The target was an Hpt domain-containing protein from Lachnospiraceae.

Target sequence: MTLQELYEKLGGNYEGILERFGKEERIQRFVLLFLKDDSYDLFLGEFEKQNISEAFRAIHTLKGVCMNLGFEALFAPVNEITEALRREDLQKGEEWKESLVSEYKRHIELIRKYERECHGC

Starting nanobody sequence: QVQLVESGGGLVQAGGSLRLSCAASGSISSINEMGWYRQAPGKQRELVAAIISARMADYADSVKGRFTISRDNAKNTVYLQMNSLKPGDTAVYYCNLNAFRGGRSYDYWGQGTQVTVSS

A model of the two together, with the target as the first chain:
Amino acid sequence: MTLQELYEKLGGNYEGILERFGKEERIQRFVLLFLKDDSYDLFLGEFEKQNISEAFRAIHTLKGVCMNLGFEALFAPVNEITEALRREDLQKGEEWKESLVSEYKRHIELIRKYERECHGC
Amino acid sequence: QVQLVESGGGLVQAGGSLRLSCAASGSISSINEMGWYRQAPGKQRELVAAIISARMADYADSVKGRFTISRDNAKNTVYLQMNSLKPGDTAVYYCNLNAFRGGRSYDYWGQGTQVTVSS
């Protein structure tokens, strides 16, 4: 699977990210580093504890990562939760949680598949 | 427009440490990457480290394990902690901010700060 094919399956903005970073090698390194990002796990843990301040910091970090990597499909639920928690609206945040979990899992599974198929990563 | 101001360069003995800072000011897009490049005399400018977020940082192979990039988003400031410095690290170090705005990429550069590592 190529990096462009990965972005197509993710529903991401490959053309925009390529123009920004100039080289696929740089994009590839950051995409693989996403597998080590802990903002999603931190968000879920703090959100379950109803620690709004810490949950917001975590989801806001994940939003920045999604924007920088062109992960538009994952950005959508991340942004909704970010704005809900900015207003301290836990109920609205909960409404988007299932969509976030589904999209995040899908992204991680596809990126891990890409990593396994990438000889020289 | 974005302005970048570096500080923290200087002369240090091999094995020593330095910390570079770069403060960004002006109209900074929320979609941005900050980083450090270096250029030694007679060589091309090369990437040292770049950062999107605290856990999303990339490093040149030559500096992995010795250099750490970090970022304070509240201050729009990036830092480069340089440990176990070698004479081969001698260069002018440039701060870079890459911003993405309106479907276009914009690069901003600092004036550079000299790092000299003596043996």

All structures and mutation effects described here were computed, not measured in an experiment.

## Mutant 1: I31L and A99S

The mutations I31L and A99S were predicted to be beneficial. In the nanobody's CDR1 loop, I31 had rested against target M67 and N68, whereas leucine met G64 and made a backbone hydrogen bond with N68. Binder S53 also gained a hydrogen bond to target D37. Position 99 in CDR3 made no lasting contact either way, so leucine seemed the likelier contributor. This mutant became the working design.

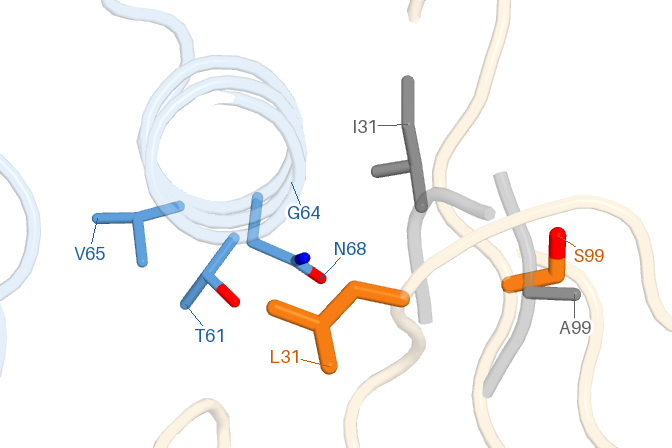
I31L and A99S, with the old binder overlaid on the new pose: old side chains gray, new ones orange, and target T61, G64, V65 and N68 blue. Here and below, any dashes link polar atoms that lie close in one sampled model; the text counts only contacts that most of the models share.

## Mutant 2: E33I and S53Y

Combining E33I with S53Y was predicted to be strongly deleterious. Binder position 33 exchanged salt bridges to target R20 and R26 for nonpolar contact with F21. In CDR2, tyrosine lost serine's bond to target D37 and lay against T61 and G64. Its bulk may have displaced binder L31, which lost its bond to target N68. Neither mutation was kept.

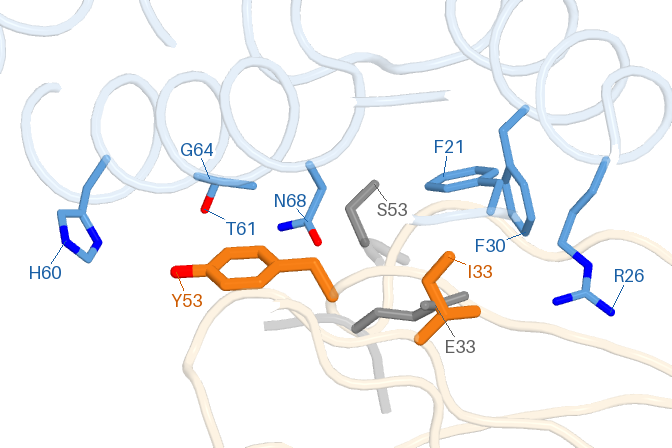
E33I and S53Y among target F21, R26, T61 and G64.

## Mutant 3: A57Y and F100Q

With A57Y and F100Q, the nanobody was predicted to bind worse, and both were dropped. F100 in CDR3 had covered target G16, I17 and R20, while glutamine only brushed the surface. Binder position 57 remained peripheral, making the missing phenylalanine ring a plausible cause.

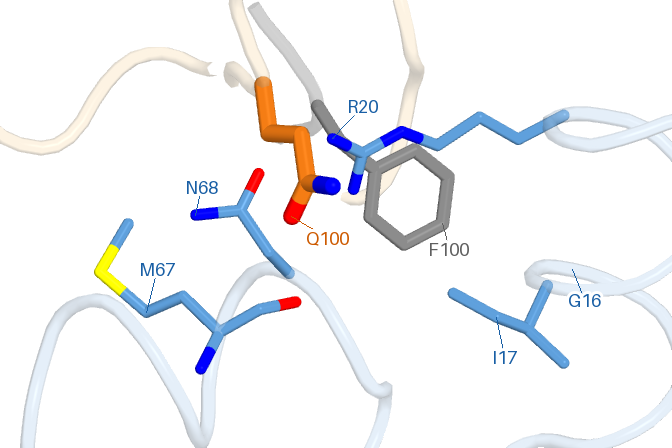
F100Q beside target G16, I17 and R20.

## Mutant 4: L31Y and S53K

L31Y plus S53K was predicted to destabilize the complex greatly and was discarded. No reliable pose emerged, so the new contacts were unknown. The larger side chains may not have fitted where leucine had met target G64 and serine had bonded to D37.

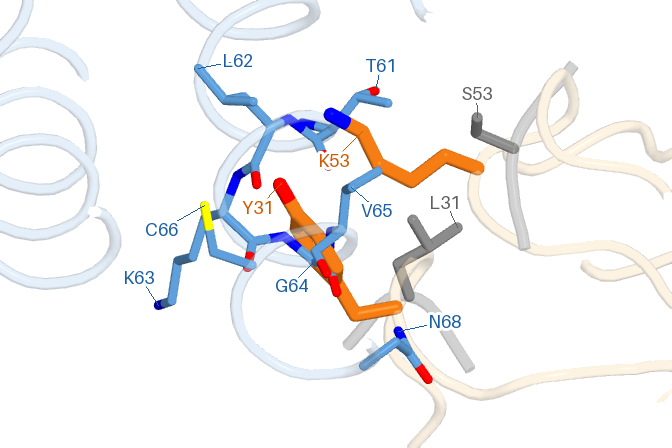
L31Y and S53K overlaid on the earlier pose, near target T61, G64 and N68.

## Mutant 5: I52A and F100R

The pair I52A and F100R was predicted to be very harmful and was rejected. Binder I52 had nestled against target F30, V65 and N68. Alanine would fill less of that largely hydrophobic site, and arginine at 100 would bring positive charge toward target R20. Without a dependable pose, both explanations remained conjecture.

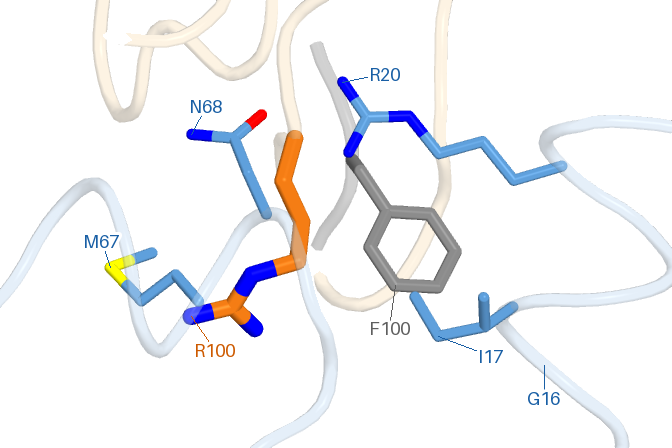
F100R overlaid on the earlier pose, near target G16, I17 and R20.

## Mutant 6: L31T and M56Y

The mutant carrying L31T and M56Y was predicted to bind far worse and was set aside. M56 in CDR2 had contacted target F30, L33, F34, D37, V65 and L69. A rigid tyrosine might suit this mostly nonpolar patch less than flexible methionine, but the pose was uncertain and threonine could also have contributed.

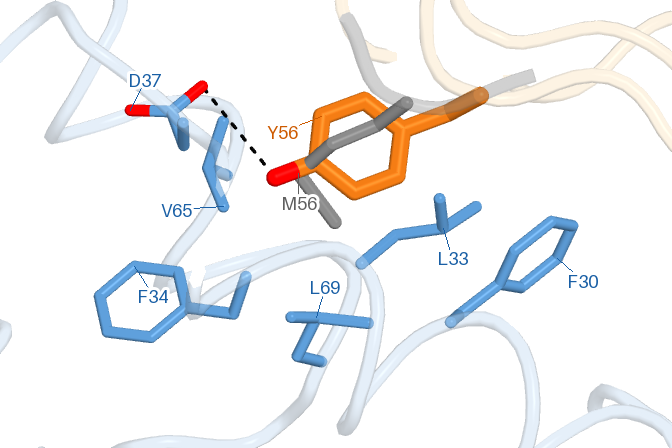
M56Y among target F30, L33, F34, V65 and L69.

## Mutant 7: L31I and F100S

The reversion L31I, together with F100S, was predicted to be highly deleterious. The nanobody shifted, leaving isoleucine without leucine's contacts to target G64 and N68. Serine only grazed target E19 and R20, probably too small to replace the ring. The working design kept L31 and F100.

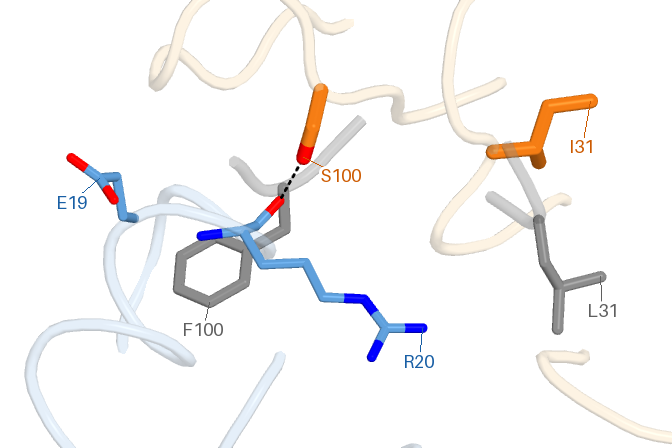
F100S and L31I, with the old binder overlaid on the new pose and target E19 and R20 shown.

## Mutant 8: I52M and G103R

I52M and G103R were predicted to stabilize the complex. Methionine, longer than isoleucine and unbranched, retained target F30 and N68, gave up V65 and reached F21 and L69. In CDR3, where glycine had hardly met the target, arginine formed a hydrogen bond to N13 and a salt bridge with E72. Either mutation could have supplied the gain, and both entered the working design.

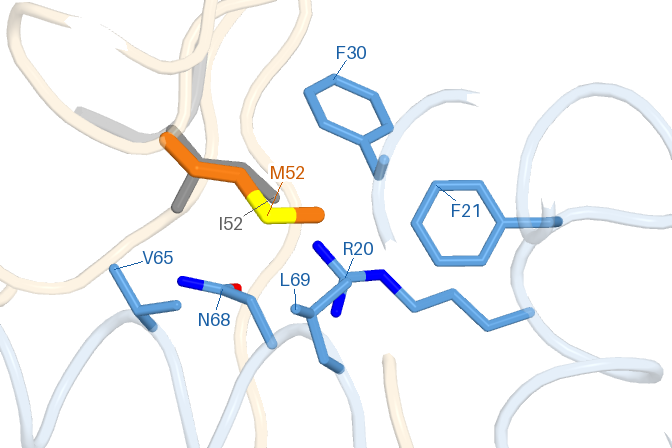
I52M among target F21, F30, V65, N68 and L69.

## Mutant 9: S53P and D58Q

Much worse binding was predicted for S53P with D58Q, so neither was retained. Proline lacks the hydroxyl that had bonded to target D37, and neutral glutamine cannot reproduce aspartate's salt bridge with target R29. Those losses offered a possible explanation, though the mutant could not be placed reliably.

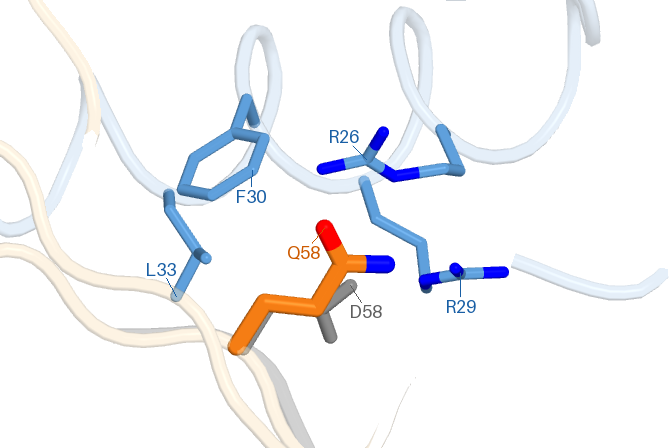
D58Q overlaid on the earlier pose, near target R26, R29 and F30.

## Mutant 10: I28D, S30T and E33L

The CDR1 mutations I28D, S30T and E33L were together predicted to be helpful. Threonine settled against target H60 and T61, where serine had only skimmed H60, while aspartate stayed marginal. Leucine traded glutamate's salt bridges with target R20 and R26 for contact with F21 and F30, suggesting that hydrophobic packing could stand in for charge pairing here. All three joined the working design.

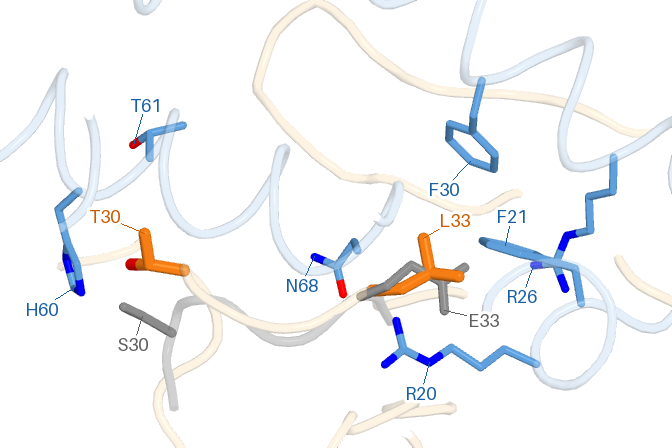
E33L and S30T with target F21, F30, H60 and T61.

## Mutant 11: M52L and A57L

Introducing M52L and A57L into CDR2 was predicted to be harmful. Leucine at 52 touched the same target residues as methionine (F30, V65, N68 and L69), and position 57 still only brushed target L33. The contacts did not clearly explain the result, and the pair was dropped.

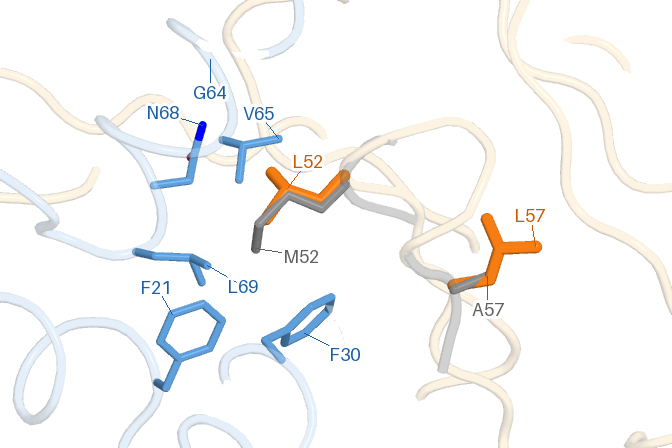
M52L and A57L with target F30, V65, N68 and L69.

## Mutant 12: D28E, N32L and S105D

A mutant with D28E, N32L and S105D was predicted to bind worse and was not kept. Aspartate lay against target R20, as serine had, without gaining a salt bridge. Binder positions 28 and 32 made little or no contact, but nearby T30 lost target H60 and T61, perhaps reflecting a disturbed CDR1.

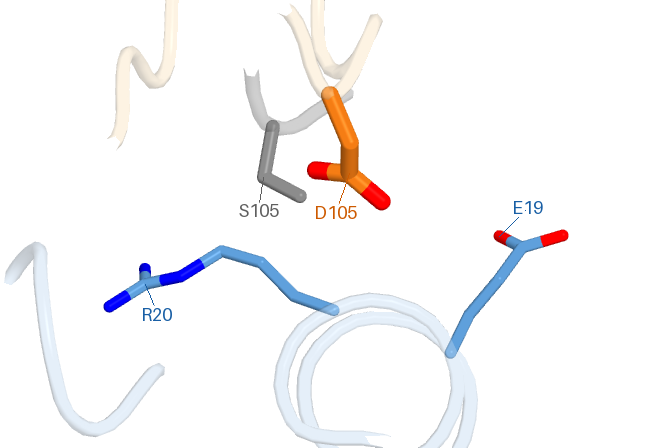
S105D beside target E19 and R20.

## Mutant 13: D28Q, M52T and F100Y

D28Q, M52T and F100Y were predicted to destabilize the complex severely and were discarded. Short, polar threonine held only target F30, losing V65, N68 and L69. Tyrosine kept target R20 and added M67, while glutamine found no stable partner. An underfilled site at binder position 52 was a reasonable suspect, though not one tested alone.

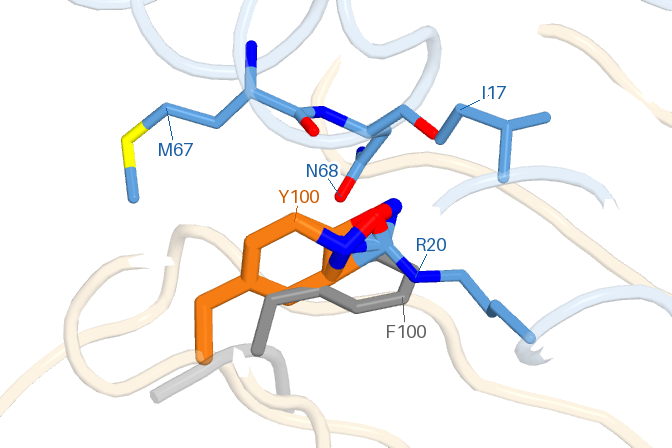
F100Y near target I17, R20 and M67.

## Mutant 14: S53R and R104S

Pairing S53R with R104S was predicted to be strongly deleterious. Arginine at 53 replaced serine's hydrogen bond with salt bridges to target D37 and D38, while position 104 stayed out of steady contact. However, binder T30 lost target T61, and binder L31 lost its bond to N68. Crowding may have outweighed the matched charges, and the working design stood.

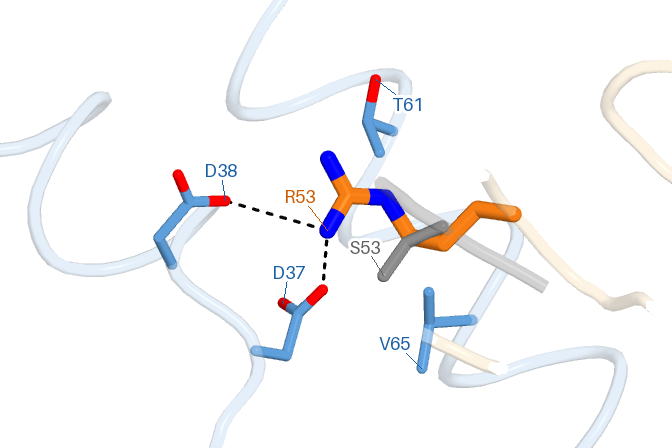
S53R beside target D37, D38 and T61.

## Mutant 15: D28L and S53H

For D28L with S53H, the prediction was far worse binding, and both were rejected. Leucine lost aspartate's faint contact with target H60. Histidine preserved the hydrogen bond to target D37 but also leaned on T61, while CDR1 lost contacts with target H60, T61 and N68. Keeping the D37 bond was apparently not enough.

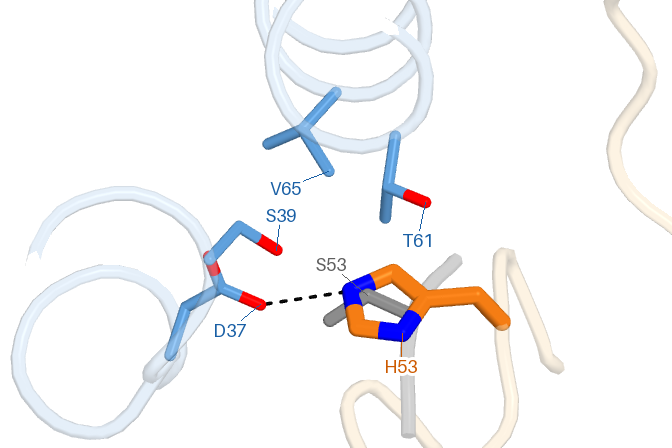
S53H beside target D37, S39 and T61.

## Mutant 16: D28Y, S53D and S105T

The combination of D28Y, S53D and S105T was predicted to be very harmful and was not adopted. Tyrosine had no lasting partner, and threonine maintained contact with target R20. Aspartate lost serine's bond to target D37, plausibly through repulsion between like charges, and CDR1 again lost contacts with target H60, T61 and N68.

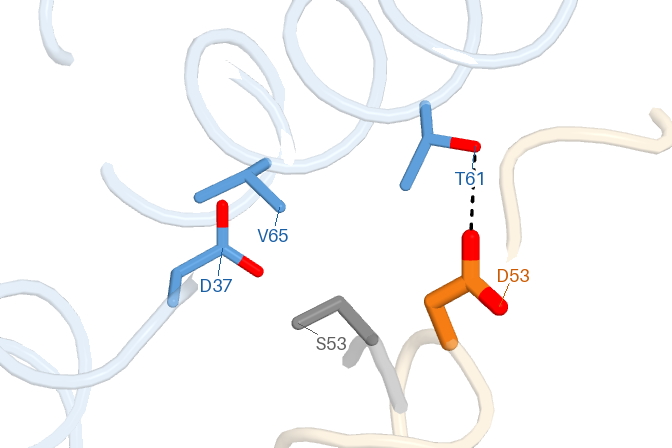
S53D beside target D37, T61 and V65.

## What the target wants

Mutant 10 was the best design overall, carrying I28D, S30T, I31L, E33L, I52M, A99S and G103R. It was predicted to bind far better than the starting nanobody, with a confidently modelled interface.

Final sequence: QVQLVESGGGLVQAGGSLRLSCAASGSDSTLNLMGWYRQAPGKQRELVAAIMSARMADYADSVKGRFTISRDNAKNTVYLQMNSLKPGDTAVYYCNLNSFRGRRSYDYWGQGTQVTVSS

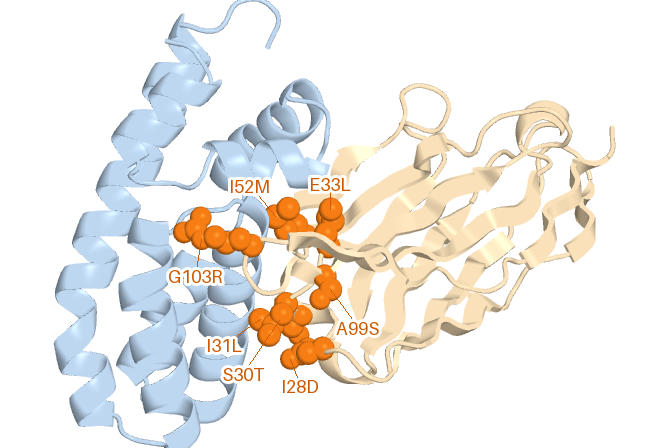
The final complex, with the target pale blue, the binder pale orange and side chains that differ from the start as orange spheres.

The predictions favored a hydrophobic center, with binder L33, M52 and M56 gathered around target F30 and its nonpolar neighbors. Beside it, binder T30 and L31 lay against the target helix bearing H60, with L31 making a backbone hydrogen bond to N68. Matched charges flanked the center, binder R55 with target D38 and binder D58 with target R29, while the nonpolar ring of binder F100 rested on target R20. At binder position 53, the preference appeared to be a small, neutral hydrogen-bond donor for target D37.

Because mutations always came in groups, individual effects remained inferences. Within that limit, the predictions argued against bulky or charged residues or proline at binder position 53, short side chains at 52, and replacing F100, even with tyrosine. They also favored preserving the CDR1 contacts over gaining new salt bridges at their expense.